# Fitting a minibinder to a sigma-70 domain protein

A lone tryptophan sits on one of the target's helices, within a site that mixes hydrophobic and charged side chains and takes in both ends of the chain. The target is an RNA polymerase sigma-70 region 4 domain-containing protein from Paenibacillus, possibly just one domain of it.

Target sequence: MESLILEITKEDKSAVKRLLSHYPKMMGTIEALRRKENRTKLEEQTLESWGRIVNELDSAMKMIEDEETRRIVEHRYIKAKKYKLTVDLFYSENLSERTIDRRLNAGIESITEALKRSEVI

Starting minibinder, 94 residues: DKEDEVKKMAKEIEKMEKQFEQLIEQFDKAVEALRQLRREYREAKKGGKDTSDLREEIKEARAAFIKLIEQIIEFGEELLELERAIDDDDDDKR

Structure prediction before any mutation:
């Protein structure tokens, strides 16, 4: 078992949060580029490289088993809403801020583990 | 002069496209390097050997790889914005 390589550090989680913060723009750009019939060399390079990154993030997101956790992570990081707005939304769904924080951390840990297990990071 | 500015931007974009290609090449090499380090770790672990140095190399390689991904993302955003700016200027002249 490679458990020590899969150990999740604070630095790992911080890096994953930064990658996720780029996801909405990358996905929107990729989708727009896919609809074009003729792309420049730069657009082809962007589509290929960003597509590889987004595909790995998408796969890692799917590995979050708990749907509530996935929804919270998606709101906070995929939809790129500020922390306060995410807390406000799920507060109205009867989740405490402490529970929301635990779900966010668990989701980030799940994504990080998935990326490490697939040897992306 | 607007035409001179467009020519300068086009040359800068071409230079940056080459830099982007170099970043993508570094990305591919970093992926393979990280996989190689993990293979070496697995081999050392099976052989009952000390893996502490390999663990540190893997951590360092992982951090560098993440930074490279961020550079590719940020560089591509900048290049696409510049390319759109040039296209808009050319359309205005037509």
């Amino acid at each position: 078992m490679e458990s020590l390589i899969l150990e999740i550090t604070k630095e790992d989680k911080s890096a994953v949060k930064r990658l996720l913060s780029h996801y909405p723009k990358m996905m929107g750009t990729i989708e727009a580029l896919r609809r074009k019939e003729n792309r420049t060399k730069l657009e082809e390079q962007t589509l290929e490289s960003w597509g590889r990154i987004v595909n790995e993030l998408d796969s890692a997101m799917k590995m979050i088993e708990d749907e509530e956790t996935r929804r919270i992570v998606e709101h906070r990081y995929i939809k790129a809403k500020k922390y306060k707005l995410t807390v406000d939304l799920f507060y109205s769904e009867n989740l405490s801020e402490r529970t929301i924080d635990r779900r966010l951390n668990a989701g980030i840990e799940s994504i990080t583990e998935a990326l490490k297990r697939s040897e992306v990071i | 002069d607007k035409e001179d500015e467009v020519k300068k931007m086009a040359k800068e974009i071409e230079k940056m496209e080459k830099q982007f290609e170099q970043l993508i090449e570094q990305f591919d090499k970093a992926v393979e390097a990280l996989r190689q380090l993990r293979r070496e770790y697995r081999e050392a672990k099976k052989g009952g050997k000390d893996t502490s140095d390999l663990r540190e190399e893997i951590k360092e390689a992982r951090a560098a790889f993440i930074k490279l991904i961020e550079q590719i993302i940020e560089f591509g955003e900048e290049l696409l914005e510049l390319e759109r700016a040039i296209d808009d200027d050319d359309d205005d002249k037509r």

Every structure and effect on binding here is a computed estimate, presumably sensible but never measured. Each variant mutates the binder's running best and is compared with it.

## The central patch and its flanks

Q: Would p.Ile72Asn hurt how this binder sticks to the target?

A: Yes, it's predicted to hurt. Ile72, on binder helix 2, only grazes target Ser49 and Trp50, yet with asparagine the complex cannot be placed reliably. Isoleucine may support the binder's own helical packing, which a small polar amide would do poorly. The starting design stays.

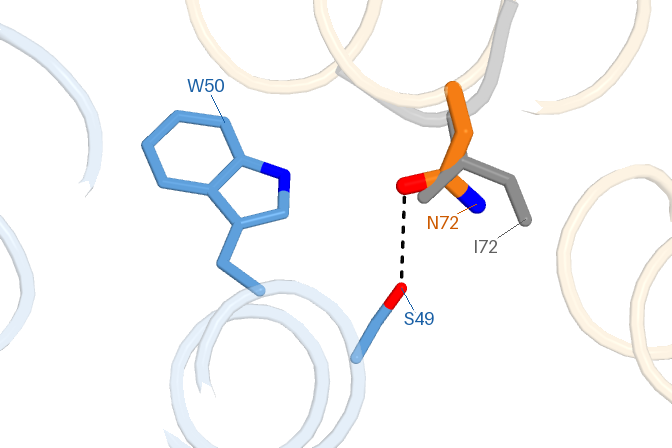
Close-up of p.Ile72Asn with target Ser49 and Trp50, showing the old side chain in gray, the new in orange and target residues in blue. Only one of the repeated predictions is pictured each time, with dashes for its possible hydrogen bonds; some don't hold up in repeat predictions, and the text doesn't count them.

Q: Is binding preserved, improved, or reduced following p.Ile69Met?

A: Improved, by prediction, making this the running best. Methionine lies against target Leu19 and Ile53 just as isoleucine does, but its longer, unbranched chain may settle between them more easily. Farther off, binder Glu17 gains contact with target Lys41 and a backbone hydrogen bond with target Gln45.

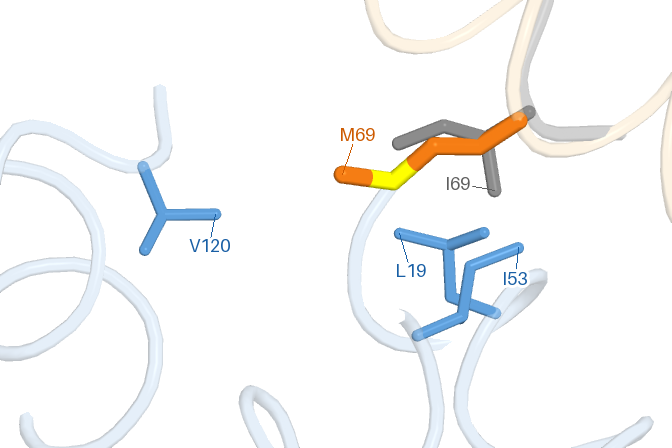
The p.Ile69Met mutation beside target Leu19, Ile53 and Val120.

Q: Should p.Leu34Arg/p.Arg62Tyr/p.Leu80Ile/p.Glu83Lys go into the affinity-maturation round?

A: No; it seems to undermine predicted binding severely, leaving no trustworthy arrangement. In the running best, binder Leu34 and Arg62 hold the target's terminal Ile121, while binder Leu80 and Glu83 cover target Thr40, Leu42, Glu43 and Thr46. Both ends of the interface change together, so no single mutation takes the blame.

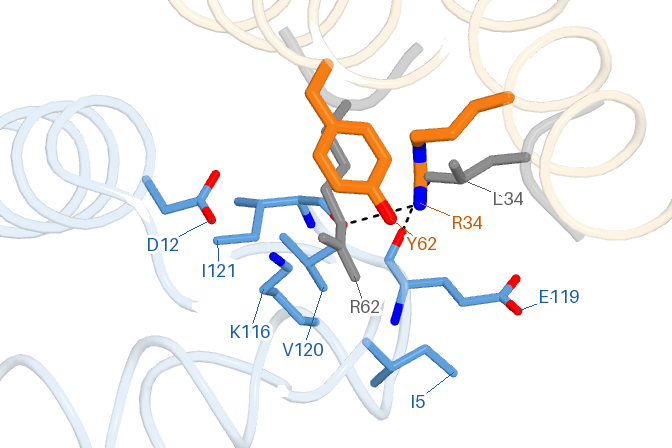
The p.Leu34Arg/p.Arg62Tyr mutations with target Ile5, Lys116, Glu119 and Ile121.

Q: True or false: p.Lys45Arg/p.Gly76Asn would outperform the running best in binding the target.

A: False, it is expected to underperform badly. Binder position 45 only skims the target with either residue. Asn76 presses on target Thr46 and Trp50, which glycine hardly reaches, while binder Phe20 loses target Thr46 and binder Glu21 loses its salt bridge to target Lys41. The added bulk may wedge the surfaces apart.

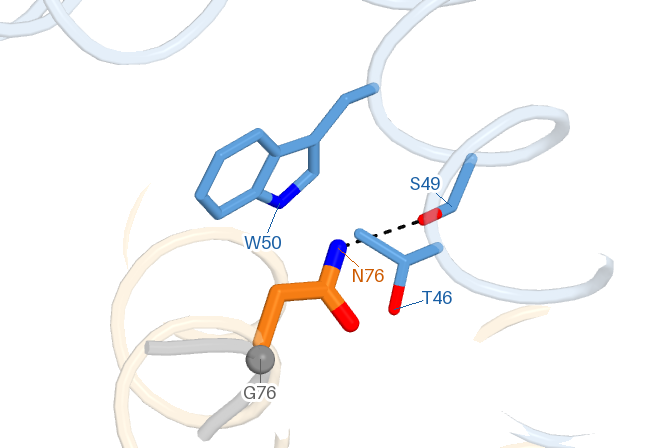
The p.Gly76Asn mutation with target Thr46, Ser49 and Trp50.

Q: Is p.Arg62Glu predicted to strengthen or weaken binding?

A: Neither; predicted binding stays about the same, and arginine remains. Glutamate turns a like-charge encounter with target Lys116 into a salt bridge, but gives up arginine's hydrogen bonds to the backbone of target Ile5 and Ile121. Gain and loss plausibly cancel.

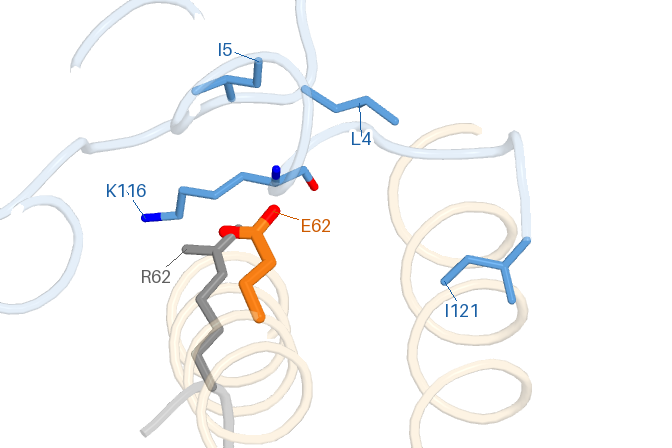
The p.Arg62Glu mutation among target Leu4, Ile5, Lys116 and Ile121.

Q: Would p.Asp28Asn/p.Glu70Gln/p.Glu77Asp/p.Leu80Val hurt the binder's grip?

A: Yes, it's predicted to hurt greatly, and the variant is dropped. Binder Asp28, Glu70 and Glu77 form salt bridges with target Arg52, Arg18 and Lys25 respectively, and binder Leu80 rests on target Glu43 and Thr46. With two charges removed and two side chains shortened, no dependable complex emerges, though the causes cannot be separated.

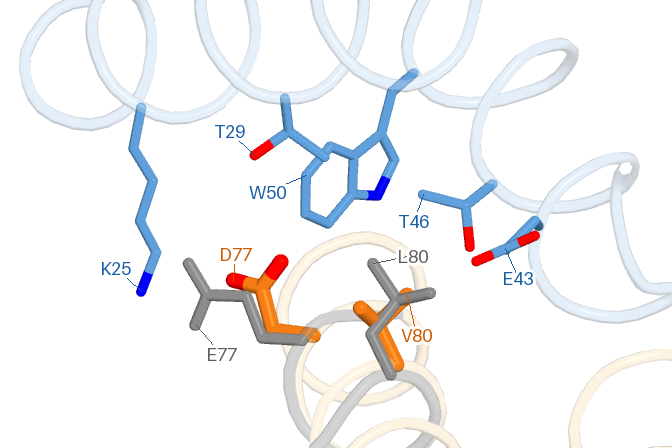
The p.Glu77Asp/p.Leu80Val mutations, laid onto the earlier design's pose, with target Lys25, Glu43, Thr46 and Trp50.

Q: Does p.Met69Leu leave binding preserved, improved, or reduced?

A: Sharply reduced, in the prediction, so methionine stays. Leucine still meets target Leu19 and Ile53, but binder Glu17 loses target Lys41 and Gln45, and binder Phe27 leaves target Arg52. The local contacts do not explain the drop. Since isoleucine also trails methionine, a flexible, unbranched shape may matter more than hydrophobicity alone.

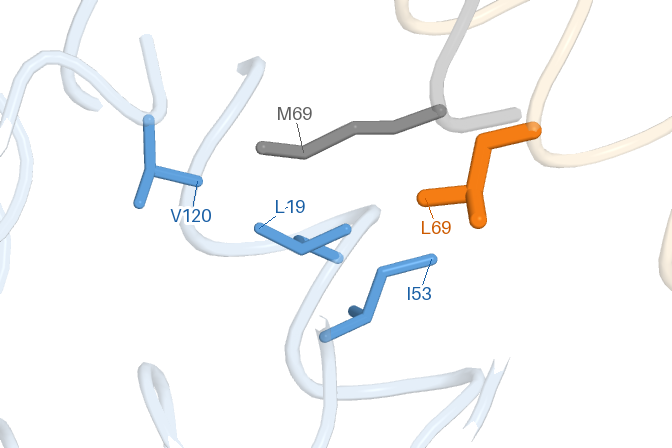
The p.Met69Leu mutation beside target Leu19, Ile53 and Val120.

## Helix 1 and the target's tail

Q: True or false: p.Glu17Tyr/p.Phe20His/p.Phe27Gln/p.Ile73Val would outperform the running best.

A: False, it is predicted to bind less well. Of Glu17's target partners, Lys41, Leu42 and Gln45, tyrosine keeps only Leu42. His20 trades target Gln45 and Thr46 for Leu42, Gln27 loses target Arg52, and Val73 exchanges target Ile53 for Trp50. Losing two phenylalanines probably thins helix 1's hydrophobic face, although neither change is tested alone.

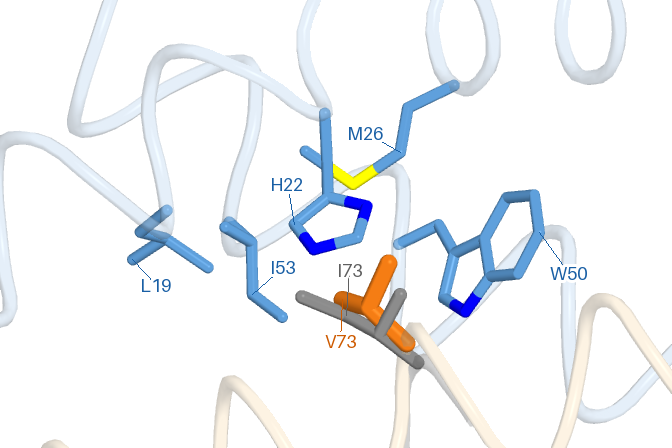
The p.Ile73Val mutation with target His22, Met26, Trp50 and Ile53.

Q: Is p.Leu34Asn predicted to strengthen or weaken binding?

A: Predicted to strengthen it, and the variant becomes the running best. Leucine leans on target Ile121, whereas asparagine hydrogen-bonds to the backbone of target Glu119. The target's tail is a loop, with backbone groups that a small amide can reach. Binder Arg38 also moves a hydrogen bond from the backbone of target Glu119 to that of Lys116, so the benefit may be partly indirect.

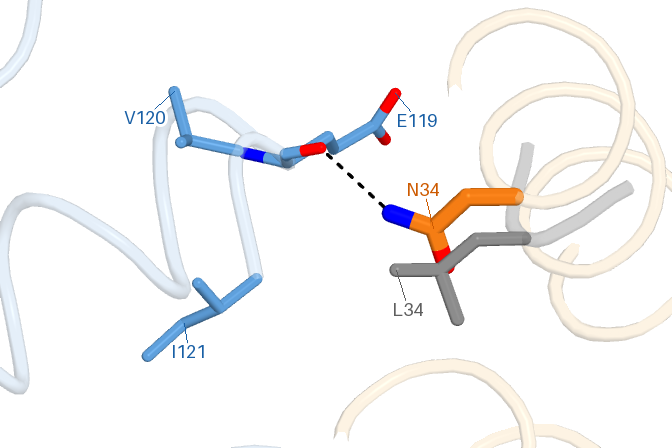
The p.Leu34Asn mutation beside target Glu119, Val120 and Ile121.

Q: Would p.Arg38Tyr hurt how the binder sticks?

A: No, likely no real effect on predicted binding, so arginine stays. Both residues touch target Glu119 and hydrogen-bond to the backbone of target Ile121. Tyrosine adds packing against target Ile5 but forfeits the bond to the backbone of target Lys116, apparently an even trade.

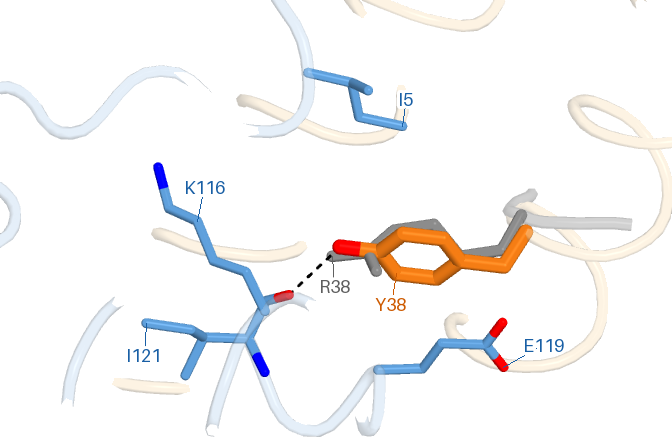
The p.Arg38Tyr mutation with target Ile5, Lys116, Glu119 and Ile121.

## Around the tryptophan

Q: Is binding preserved, improved, or reduced following p.Phe27Trp/p.Gly76Trp?

A: Greatly reduced, as modelled, and neither mutation is kept. Binder position 27 moves from target Arg52 onto Ser49, Trp50 and Ile53. Where glycine makes only glancing contact, Trp76 reaches target Thr29, Leu33 and Trp50. The whole binder shifts, and its Phe20 loses target Gln45 and Thr46. The large rings seem to win their contacts by displacing an existing fit.

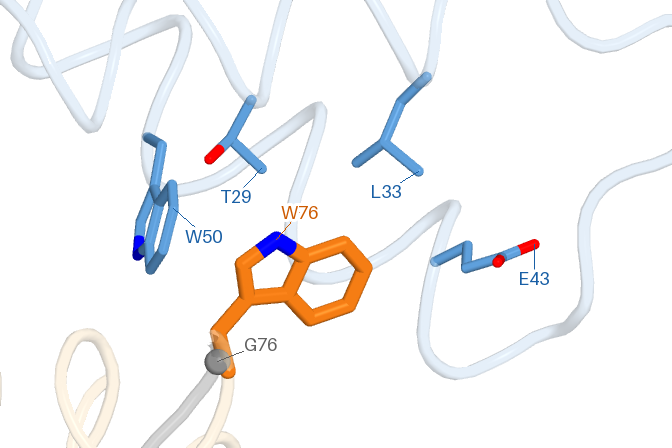
The p.Gly76Trp mutation with target Thr29, Leu33, Glu43 and Trp50, the old binder laid onto the new pose.

Q: Does p.Leu80Asn belong in the affinity-maturation round?

A: No; it is expected to undermine binding severely. Leucine sits against target Glu43 and Thr46, while asparagine merely brushes target Thr29. One helical turn away, binder Glu83 loses its hold on target Thr40 and Leu42. Leucine's nonpolar bulk probably seats this end of helix 2.

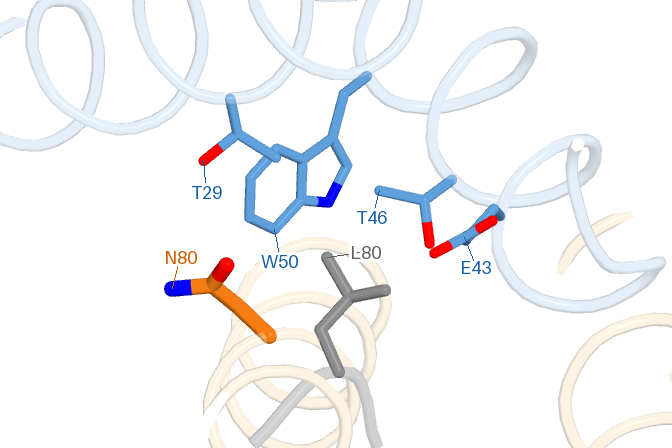
The p.Leu80Asn mutation among target Thr29, Glu43, Thr46 and Trp50.

## The rim and the two ends

Q: True or false: p.Arg55Glu/p.Ala63Lys/p.Glu77Asp/p.Glu83Gln would outperform the running best.

A: True, it is predicted to, and all four mutations carry forward. Lys63 forms a salt bridge with target Glu11, where alanine has no lasting partner. Asp77 keeps target Lys25 and Trp50 and adds a salt bridge to that lysine. Gln83 preserves the hydrogen bond to target Thr40 while removing a negative charge beside target Glu43. Glu55 retains target Ile5 but loses Leu4. Better charge matching is a plausible explanation for the group.

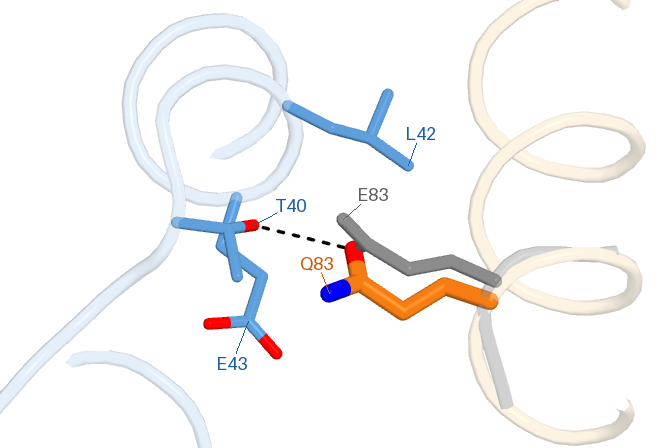
The p.Glu83Gln mutation beside target Thr40, Leu42 and Glu43.

Q: Is p.Asn34Met expected to strengthen or weaken binding?

A: Neither; predicted binding holds about level, and asparagine remains. Methionine swaps the hydrogen bond to the backbone of target Glu119 for packing against target Ile121, so that bond appears dispensable. Leucine touches Ile121 too, and the contacts do not explain why it trails asparagine when methionine does not.

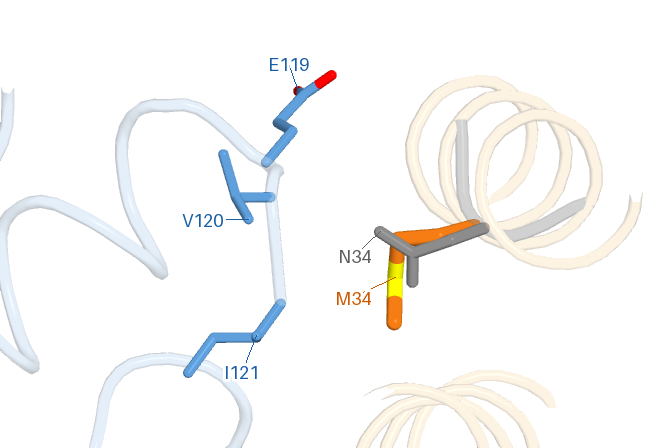
The p.Asn34Met mutation with target Glu119, Val120 and Ile121.

Q: Would p.Glu21Gln hurt the binder's hold on the target?

A: No, the prediction shows no real effect, and glutamate stays. On helix 1, a salt bridge to target Lys41 gives way to a hydrogen bond with target Gln45. Water competes for polar groups at an interface's edge, which may make the two similarly valuable.

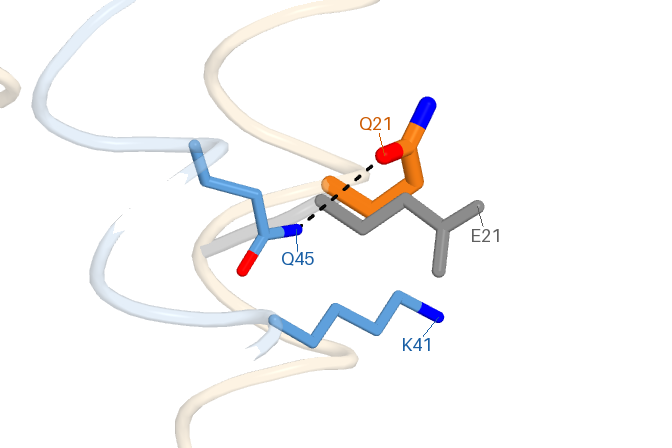
The p.Glu21Gln mutation with target Lys41 and Gln45.

Q: Is binding preserved, improved, or reduced following p.Arg35Lys/p.Leu79Ala?

A: Improved, as computed, so the pair joins the running best. Binder position 35 still only grazes target Glu119, and Ala79 still touches target Leu42. Binder Leu80 trades target Trp50 for Glu43, binder Glu21 loses its salt bridge, and binder Asp87 approaches the like-charged target Glu43. Alanine might let helix 2 settle differently, but the contacts offer no clear explanation.

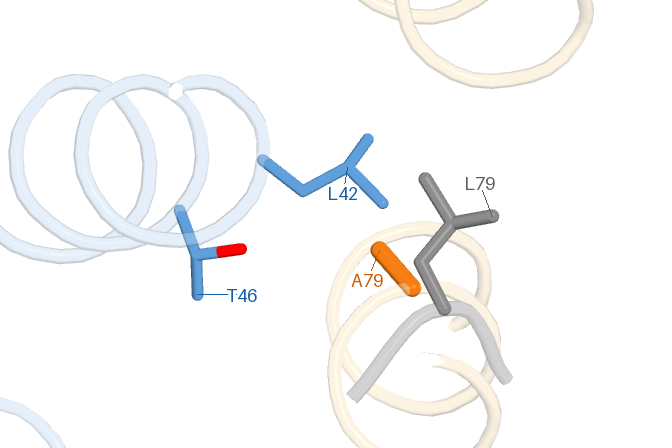
The p.Leu79Ala mutation beside target Leu42 and Thr46.

Q: On this new background, should p.Arg38Tyr go into the affinity-maturation round?

A: Optional; predicted binding seems unaffected, and arginine is retained. Both side chains lie against target Ile5 and Glu119. Tyrosine adds contact with target Ile121 and hydrogen-bonds to its backbone in place of that of target Lys116. Either residue can apparently combine packing with a backbone bond.

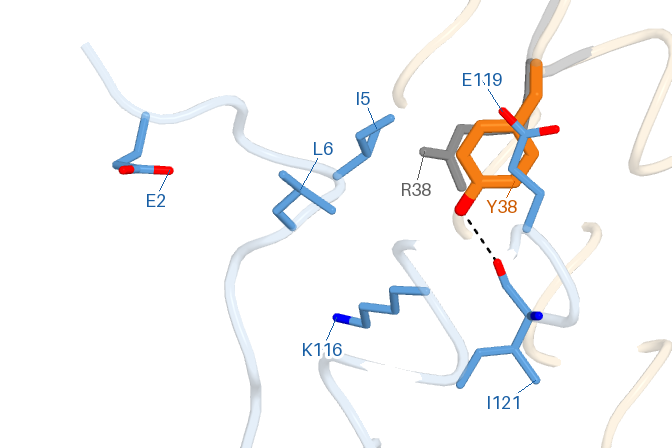
The p.Arg38Tyr mutation among target Ile5, Lys116, Glu119 and Ile121.

Q: True or false: p.Ile24Leu/p.Tyr41Val/p.Arg42Lys/p.Glu55Gln would outperform the running best.

A: False, its predicted binding falls short. Val41 loses tyrosine's packing against target Ile5 and its hydrogen bond to the backbone of target Met1. Leu24 keeps target Ser49 but loses Gln45, Gln55 keeps target Ile5 but loses Leu4, and Lys42 preserves the salt bridge to target Glu119. Poorer coverage of the target's N-terminus may contribute.

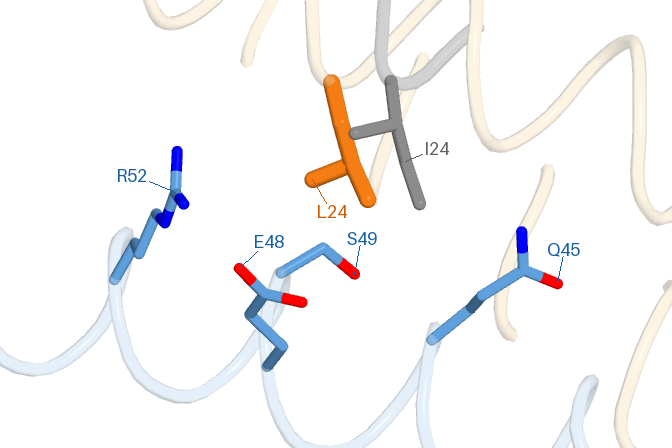
The p.Ile24Leu mutation with target Gln45, Glu48, Ser49 and Arg52.

Q: Is p.Glu17Asp/p.Glu21Tyr/p.Gly76Pro/p.Leu80Met predicted to strengthen or weaken binding?

A: Predicted to weaken it, so the running best stands. Asp17 keeps target Lys41 but loses Leu42 and Gln45, position 21 remains marginal, and Met80 keeps target Thr46 but loses Glu43. Pro76 fills space against target Thr46 and Trp50, while binder Asp77 loses its packing against target Lys25 and Trp50. Proline may crowd or bend the helix, though its share is not isolated.

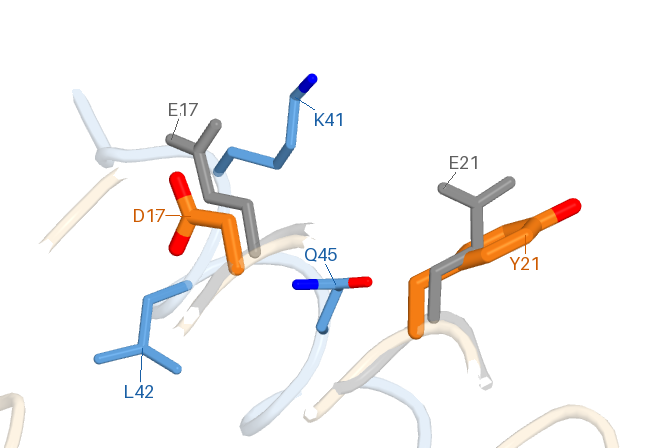
The p.Glu17Asp/p.Glu21Tyr mutations with target Lys41, Leu42 and Gln45.

## The whole interface

The overall best carries p.Leu34Asn/p.Arg35Lys/p.Arg55Glu/p.Ala63Lys/p.Ile69Met/p.Glu77Asp/p.Leu79Ala/p.Glu83Gln. Its predicted binding is far better than the starting design's, and its interface is modelled with confidence.

Final sequence: DKEDEVKKMAKEIEKMEKQFEQLIEQFDKAVEANKQLRREYREAKKGGKDTSDLEEEIKEARKAFIKLMEQIIEFGDEALELQRAIDDDDDDKR

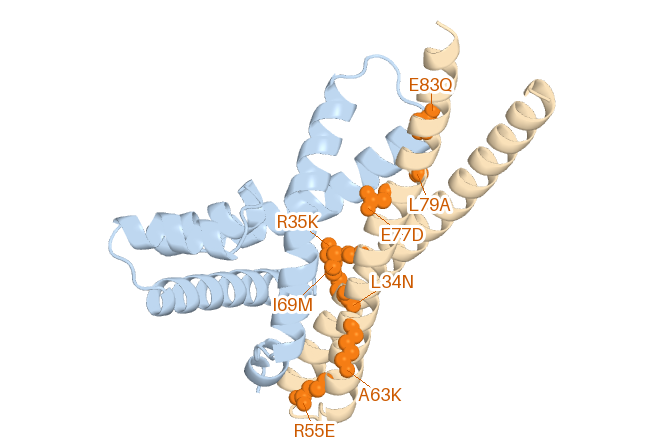
The final complex, with the target pale blue, the binder pale orange and side chains that differ from the start as orange spheres.

What does this target want from a binder? The predictions favor a closely fitted hydrophobic center: methionine at binder position 69 against target Leu19 and Ile53, isoleucine at 72, and leucine at 80 against target Glu43 and Thr46. Single mutations support each choice. Combined mutations suggest, less directly, keeping the binder's hydrophobic Phe20, Ile24, Phe27 and Ile73, its Tyr41 at the target's N-terminus, and its tiny Gly76 opposite target Trp50.

Around that center, the favored design matches charges. Acidic binder residues 28, 70 and 77 face target Arg52, Arg18 and Lys25, basic binder residues 42 and 63 face target Glu119 and Glu11, and the binder's neutral Gln83 sits beside target Glu43. There is latitude at binder positions 21 (glutamate or glutamine), 34 (asparagine or methionine), 38 (arginine or tyrosine) and 62 (arginine or glutamate).

The predictions disfavor leucine or isoleucine at binder position 69, a small polar residue at 72 or 80, and probably added bulk at 76, where new contacts repeatedly come with losses elsewhere.